Changing a minibinder against a Thorarchaeota DUF3303 protein

The target is a DUF3303 family protein from a Thorarchaeota archaeon.

Target sequence, possibly one domain of the protein: MKFIVSFDGGDIETAKKKIEDFNKMFEKAVQAGLPSGKSFSPLYVYANIQGGFQLFEAENAETLAAMAIFYEDSDFTFIPILEMSEAFELKEKIDKASKS

Starting binder, the first reference: SLELIEIAKRVGRNLVRAVRRRFPGLSRAETRLAAAARLRRLQEAIDAGDDGEDADEGLPPDEREAARDLKKLPKRVIETVDALADAQRAAMQ

Co-folded model of the target and the binder:
């Protein structure tokens, strides 16, 4: 399952540290043999340098759910995302269920 | 799957709120560990209460809501949270 890790750092050094801490925690989860995933984008910082994001993929929805529980009291927001083709497939399923 | 994520976020929020109310001086890392421990205790209470008794009876409202939501989550989610807590605890030592 793909997701955005979004953060609000206030300045570039704080933002860098927050992302490094997240990546370190992710690496420790992998080392512990946990279901995990990997980043699949560069780290992006907003042009105002007030925040940024990176794209990640978790092995499955259950892994992302566990991360959402555990990291609740953190500076990160986890936002599930779909590719446009996946979104159209989901919309078709919803429309079919509504018509039956 | 998106519904699963939203349920999980609500559980996390309610447990963090409960921990912060009871232990307002904890760091963020300590709060995450305490919330994970609370999650484990709620799951144990749910497992013990399948004789028909309401396992969340007598809980504060936020923990009661978390217990109801927890029943909707696959146990693998709870196991993964527990493993993340263990990894963080080891990293702090």
């Amino acid at each position: 399952m793909k997701f955005i890790v979004s953060f609000d750092g206030g300045d570039i050094e704080t933002a860098k540290k927050k992302i490094e801490d997240f990546n370190k925690m992710f690496e420790k989860a992998v080392q512990a043999g946990l279901p995990s995933g990997k980043s699949f984008s560069p780290l992006y910082v907003y042009a105002n340098i007030q925040g940024g994001f990176q794209l990640f993929e978790a092995e499955n929805a259950e892994t992302l759910a566990a991360m959402a529980i555990f990291y609740e009291d953190s500076d990160f927001t986890f936002i599930p995302i779909l590719e446009m083709s996946e979104a159209f497939e989901l919309k078709e399923k919803i429309d079919k269920a509504s018509k039956s | 799957s998106l519904e699963l994520i939203e349920i999980a976020k609500r559980v996390g929020r309610n447990l963090v709120r409960a921990v912060r109310r009871r232990f307002p001086g904890l760091s963020r890392a300590e709060t995450r560990l305490a919330a994970a421990a609370r999650l484990r205790r709620l799951q144990e209470a749910i497992d013990a209460g399948d004789d028909g008794e309401d396992a969340d009876e007598g809980l504060p409202p936020d923990e009661r809501e978390a217990a109801r939501d927890l029943k909707k989550l696959p146990k693998r989610v709870i196991e993964t949270v527990d493993a993340l807590a263990d990894a963080q605890r080891a990293a702090m030592q």

Every structure and binding effect here is a computer prediction, not a measurement.

1. Does A8G+R32L weaken binding? Yes, it is predicted to, so the reference stands. In the binder's helix 2, Arg32 rests against target Phe70 and Tyr71 and hydrogen-bonds to the Asp73 backbone. A leucine side chain cannot make that bond and only grazes Phe70. Gly8 in helix 1 loosens contact with target Ala65 and Ile69, and binder Arg28 loses its salt bridge to Asp75. The lost polar links are plausible culprits.

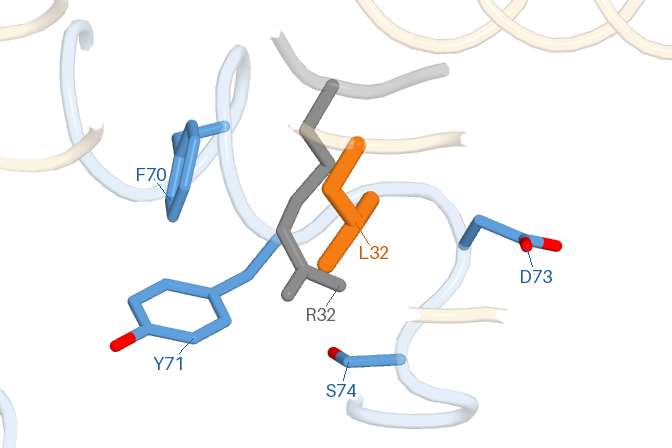
R32L beside target Phe70, Tyr71 and Asp73, with the old side chain gray, the new one orange and target residues blue. Here and below, any dashes link polar atoms that lie close in one sampled model; only those that persist from model to model count as bonds in the text.

2. Should we worry about R20S+V77Y? Yes, predicted binding is far worse, and both changes are dropped. The variant finds no reliable placement on the target. Serine removes the charge that pairs binder Arg20 with target Asp73, while tyrosine may be too bulky where Val77, in helix 5, fits against target Glu62, Ala65 and Ala66.

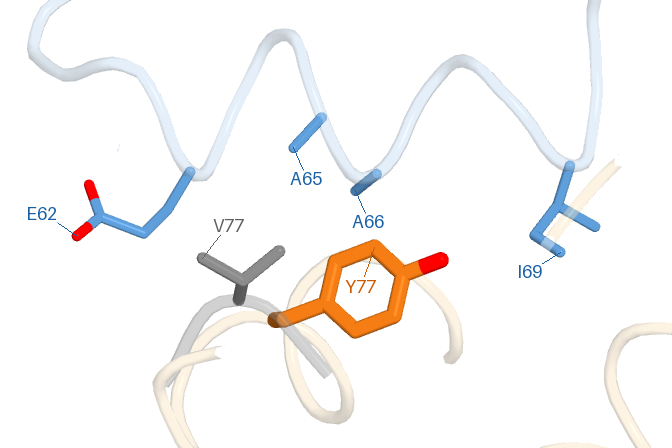
V77Y with target Glu62, Ala65, Ala66 and Ile69.

3. Is A83M+Q88E affinity-enhancing, affinity-reducing or neutral? Neutral in the prediction, so the reference stays. Both changes sit in the binder's helix 5. Met83 meets target Leu34 just as alanine does, gaining no partner from its extra length. Glu88 keeps target Phe70 but gives up Met25, and binder Leu4 and Ala91 also shed contacts, with little net effect.

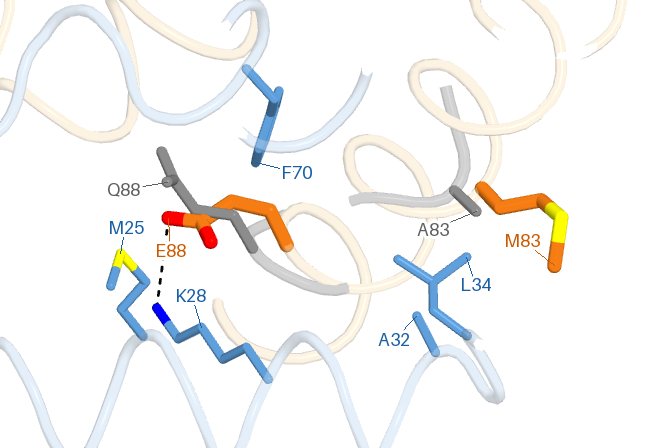
Q88E and A83M near target Met25, Leu34 and Phe70.

4. How does T31N+L84F alter recognition of the target? Predicted recognition improves, and this becomes the reference. Leu84, in helix 5, lies against target Ala66, Met67 and Phe70. Phenylalanine keeps these and reaches Met25 and Phe26, suggesting that its ring fills this hydrophobic patch better. Binder Asn31 has less contact with target Asp73 than threonine does, but binder Arg28 gains a salt bridge there, so either change could contribute.

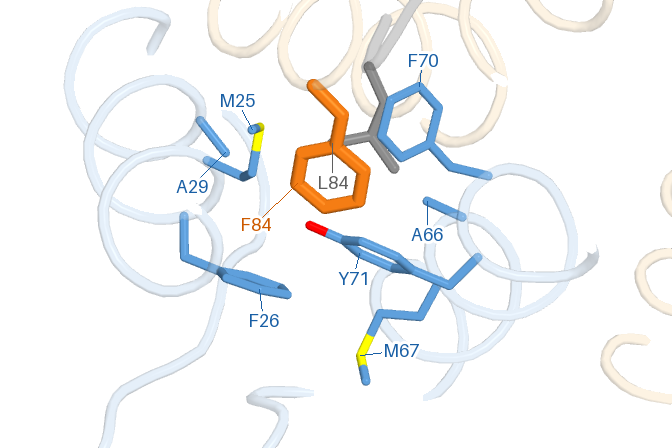
L84F among target Met25, Phe26, Ala66, Met67 and Phe70.

5. Would G12F+A87L compromise the binder's hold? Yes, the modelled hold is much poorer, and the pair is discarded. Binder Gly12 sits close to target Ile69 and Glu72, and Ala87 nestles against target Met25 and Lys28. Larger side chains may simply not fit, although no dependable complex emerges to show a clash.

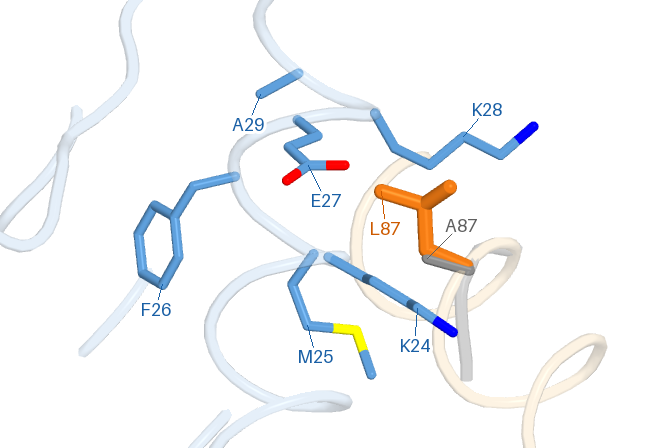
A87L laid onto the reference pose, near target Met25 and Lys28.

6. Does V77Y+A85S weaken binding? Yes, greatly, by prediction, so neither change stays. Binder Tyr77 keeps target Ala65 and Ala66 but loses Glu62, while Ser85 only brushes target Phe70, as alanine does. Helix 1 also loses contacts with target Ala65 and Ile69. Tyrosine may wedge the surfaces apart, which would fit round 2, though neither round tests it alone.

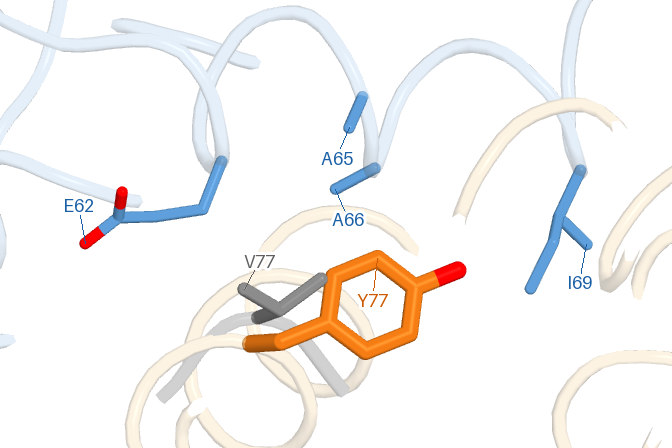
V77Y beside target Glu62, Ala65, Ala66 and Ile69.

7. Is R28H+E79F cause for concern? No, it seems to leave predicted binding alone, and the reference is retained. Arg28, in helix 2, forms salt bridges with target Asp73 and Asp75. Histidine instead hydrogen-bonds to Asp73 and lies against Ser74 and Asp75, so this acidic loop may accept another polar partner. Binder Phe79 meets target Leu34, as glutamate does.

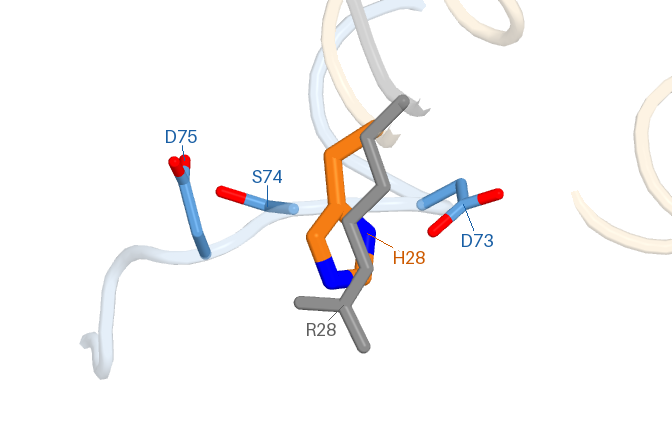
R28H next to target Asp73, Ser74 and Asp75.

8. Does A8G+L73F count as raising, lowering or preserving affinity? Preserving it, as computed, and the pair is not adopted. Binder Gly8 lacks the methyl group that alanine sets against target Ala65 and Ile69. Meanwhile Phe73, in a binder loop, settles onto Ile69, which leucine hardly reaches. The effects could cancel, or both could be small.

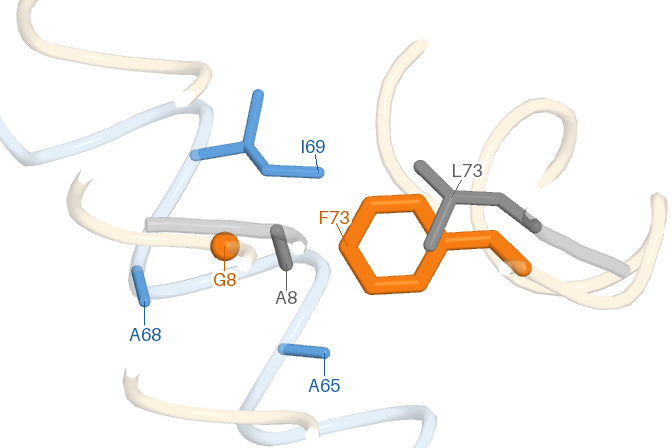
A8G and L73F with target Ala65, Ala68 and Ile69.

9. What does A8G+E65L do to recognition? It improves in the prediction, making this the new reference. Gly8 again just skims target Ala65, Ala68 and Ile69, and binder position 65, in helix 4, has no lasting target contact with either side chain. Binder Ala83 picks up target Lys28, but other contacts disappear. The contacts do not explain this gain.

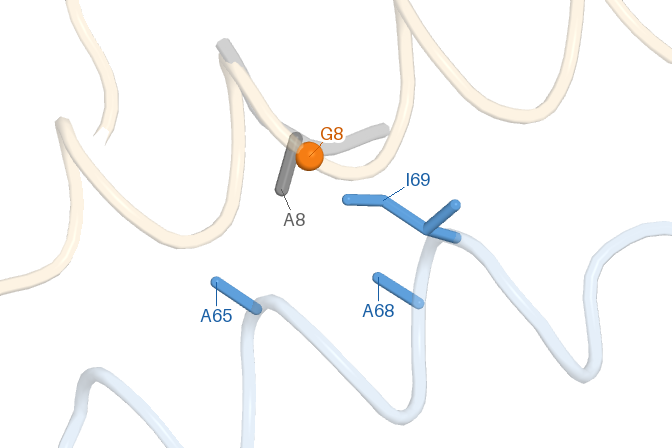
A8G facing target Ala65, Ala68 and Ile69.

10. Is R32Q+R38I likely to loosen the hold? No, the hold is expected to tighten, and both changes join the reference. Binder Gln32 hydrogen-bonds to the backbone of target Phe70, where arginine bonds to that of Asp73, and binder Phe84 gains target Tyr71. The shorter amide may keep a polar anchor while leaving the ring more room. Position 38, also in helix 2, stays off the interface, though it could act indirectly.

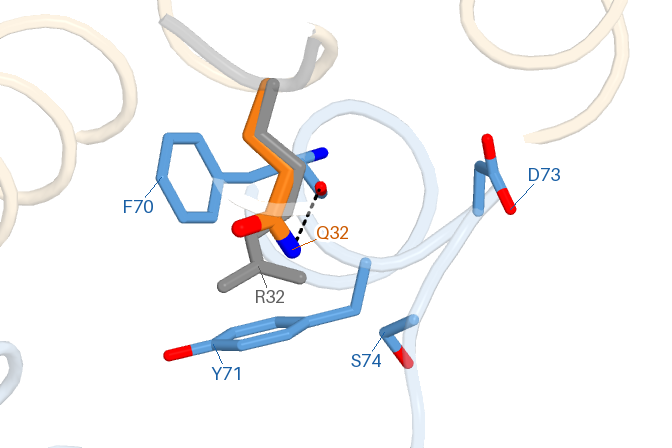
R32Q beside target Phe70, Tyr71 and Asp73.

11. Is binding weaker with A83G+F84V? Yes, it is predicted to be far weaker, and the reference stands. Binder Val84 retains target Met67 and Phe70 but loses Met25, Phe26, Ala66 and Tyr71, probably being too short to span the patch. Gly83 gives up alanine's contacts with target Lys28 and Ala29, and its flexibility may also unsettle helix 5.

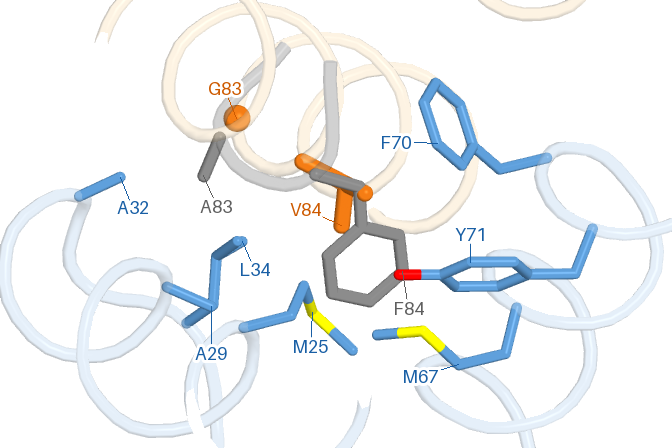
F84V and A83G near target Met25, Ala29, Met67 and Phe70.

12. Should we worry about D86V+A91L? Yes, computed binding worsens sharply, so the pair is dropped. Near the end of helix 5, Leu91 gains contact with target Asp21 and Lys24, while Val86 loses aspartate's faint touch on target Lys28. Binder Ala83 and Phe84 lose target Lys28 and Tyr71, respectively. Greasy side chains may suit this charged edge poorly, but the contacts hardly account for so large a drop.

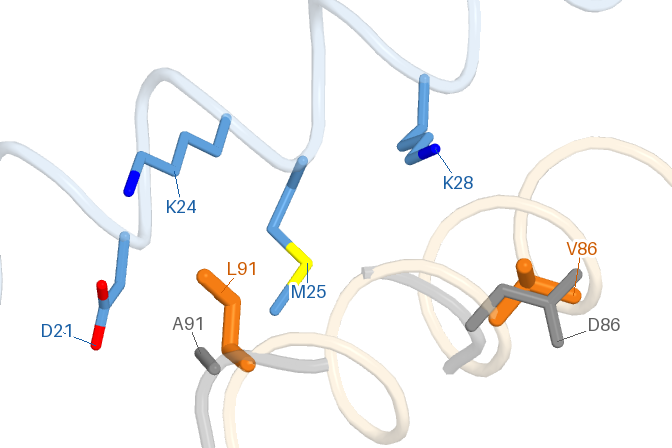
A91L and D86V with target Asp21, Lys24 and Lys28.

13. Is R76L+A87S enhancing, reducing or neutral for affinity? Strongly reducing, by prediction, and it is set aside. The variant's binding position is uncertain, so the clues come from the reference. Leucine cannot replace binder Arg76's salt bridge to target Glu62, and Ser87 brings a hydroxyl to where alanine meets target Met25 and Lys28. Either could matter.

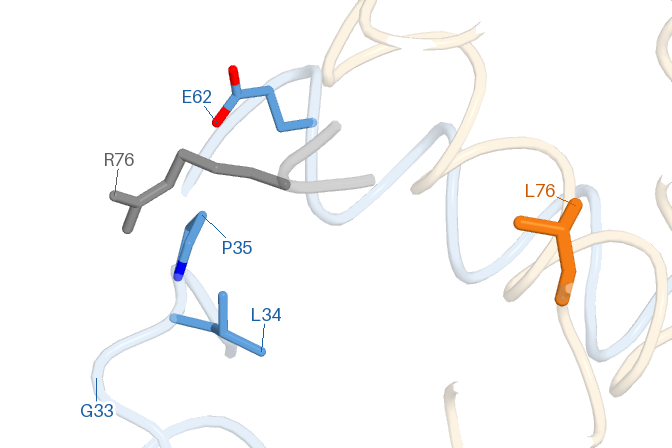
R76L overlaid on the reference pose, beside target Pro35 and Glu62.

14. How does G8L+V11A affect recognition? Modelled recognition becomes much worse, and the reference is unchanged. No trustworthy arrangement of the two proteins emerges. Binder Gly8 lies close to target Ala65, Ala68 and Ile69, where leucine could crowd the helices apart. Trimming binder Val11 probably also removes hydrophobic contact with Ile69.

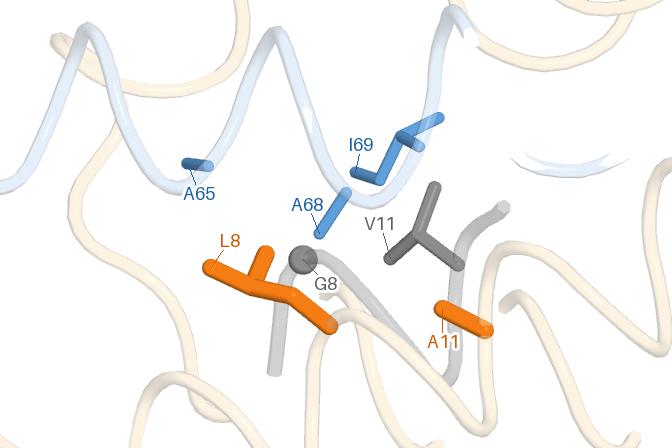
G8L and V11A near target Ala65, Ala68 and Ile69.

15. Would L4F+F84V compromise the hold? Yes, severely in the prediction, so neither change is kept. Phe4, in helix 1, keeps target Ala61 but loses Glu62. Binder Val84 now touches target Met25, Phe26 and Phe70 while missing Ala66, Met67 and Tyr71. As in round 11, valine covers only part of the patch, which suggests a shared cause without isolating it.

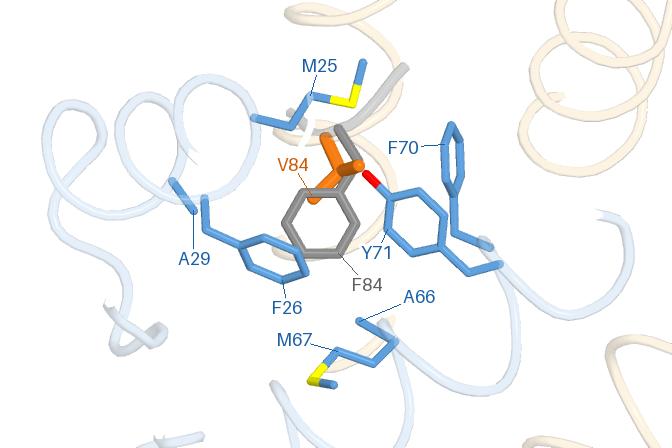
F84V among target Met25, Phe26, Met67, Phe70 and Tyr71.

16. Does I5M+V11L weaken binding? Yes, predicted binding falls steeply, and the pair is discarded. In helix 1 of the reference, Ile5 rests on target Leu64 and Val11 on target Ile69. Both replacements are still hydrophobic, so shape may be the issue, since each reaches farther and lacks the branch next to the backbone. The variant cannot be placed reliably enough to check.

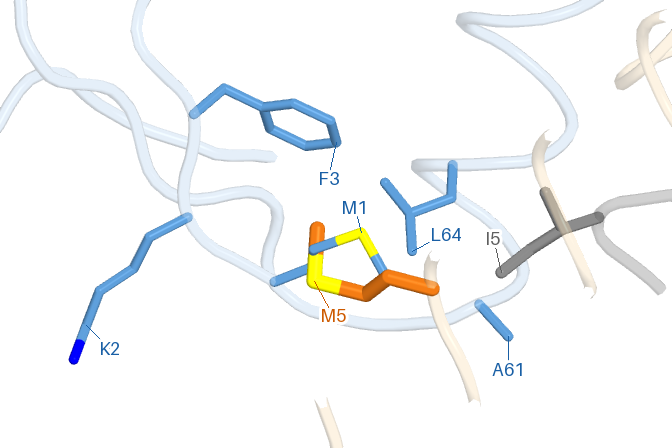
I5M laid onto the reference pose, with target Met1, Phe3 and Leu64.

17. Is E63L+R76K anything to worry about? No, computed binding is about the same, and the reference stays. Binder Lys76 keeps target Pro35 but loses arginine's salt bridge to Glu62. A new hydrogen bond from binder Thr80 to the Pro35 backbone may compensate. Position 63, in helix 4, has no consistent target contact either way. Losing this bridge therefore seems insufficient to explain round 13.

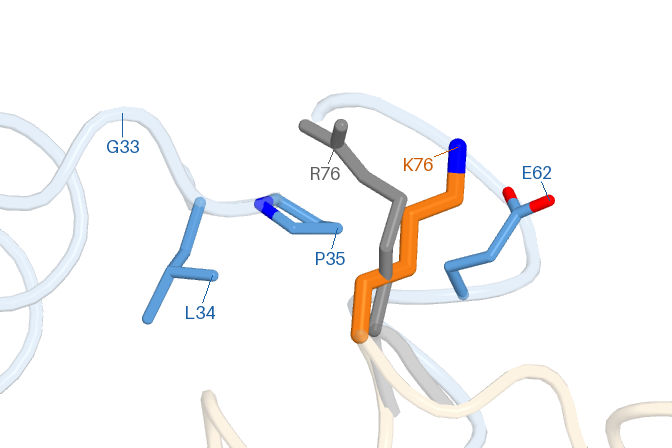
R76K beside target Pro35 and Glu62.

18. Does G8S+Q32R raise, lower or preserve affinity? It lowers predicted affinity and is not carried forward. Binder Ser8 sits more firmly on target Ala65 and Ile69 than glycine does. Arg32 regains target Tyr71 and trades the Phe70 backbone bond for one to Asp73, while binder Phe84 loses Tyr71. This mirrors round 10 and suggests that arginine competes with the ring, though serine may share the blame.

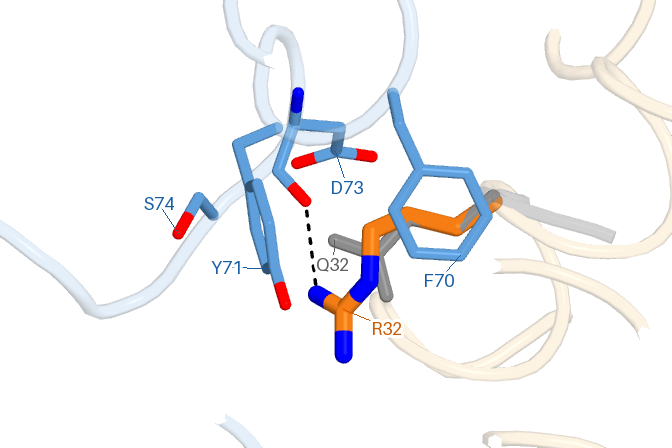
Q32R with target Phe70, Tyr71 and Asp73.

19. How does P74M+A85S alter recognition? It is predicted to worsen greatly, with no convincing bound arrangement, so the reference stands. Binder Pro74 touches target Glu62 from the loop before helix 5, and methionine may relax a turn that proline keeps rigid. Ser85 adds polarity near target Phe70 and favors helix less than alanine. It also appears in round 6, but never alone.

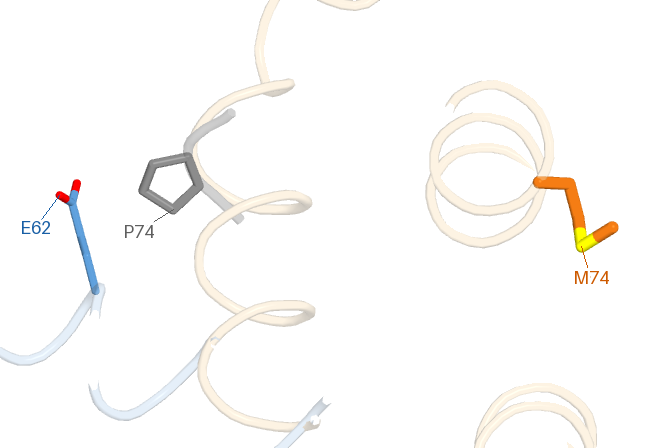
P74M overlaid on the reference pose, next to target Glu62.

The best design overall comes from round 10 and carries A8G+T31N+R32Q+R38I+E65L+L84F. It is predicted to bind far better than the start, and its interface is modelled with confidence.

Final binder: SLELIEIGKRVGRNLVRAVRRRFPGLSRAENQLAAAAILRRLQEAIDAGDDGEDADEGLPPDERLAARDLKKLPKRVIETVDAFADAQRAAMQ

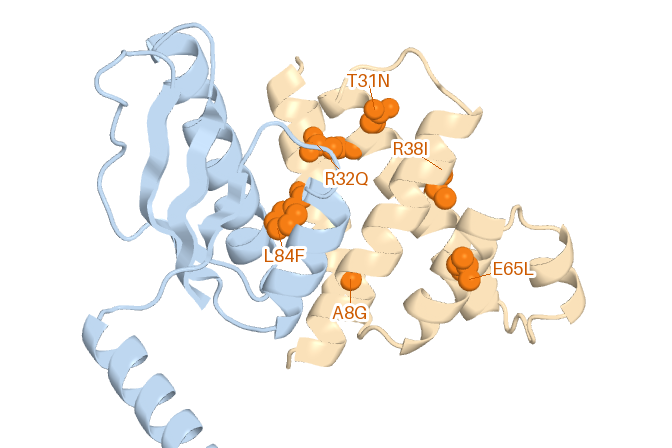
The final complex, with the target pale blue, the binder pale orange and side chains that differ from the start as orange spheres.

So what does this target want? The predictions favor a large aromatic side chain at binder position 84, spanning target Met25, Phe26, Ala66, Met67, Phe70 and Tyr71. Compact residues surround it on helix 5: Val77, Thr80, Val81 and Ala87. On helix 1, they favor Leu4, Ile5 and Val11 against the target helix running from Ala61 past Ile69, with very small residues at positions 8 and 12.

Around that core, the favored contacts are polar. Binder Gln32 bonds to the target's Phe70 backbone, and Arg20 and Arg28 meet the acidic target loop containing Asp73 and Asp75, with histidine apparently tolerated at 28. Binder position 76, beside target Pro35 and Glu62, seems to accept arginine or lysine.

Because the changes come in pairs, advice on any single position is an inference. Still, the predictions argue against shrinking binder position 84, adding bulk at 8, 12, 77 or 87, reshaping 4, 5 and 11, replacing Pro74 or Arg20, putting serine at 85, or placing larger or greasier hydrophobic side chains at 86 and 91. They also favor keeping a hydrogen-bond donor at 32 and a positive charge at 76 over leucine at either site.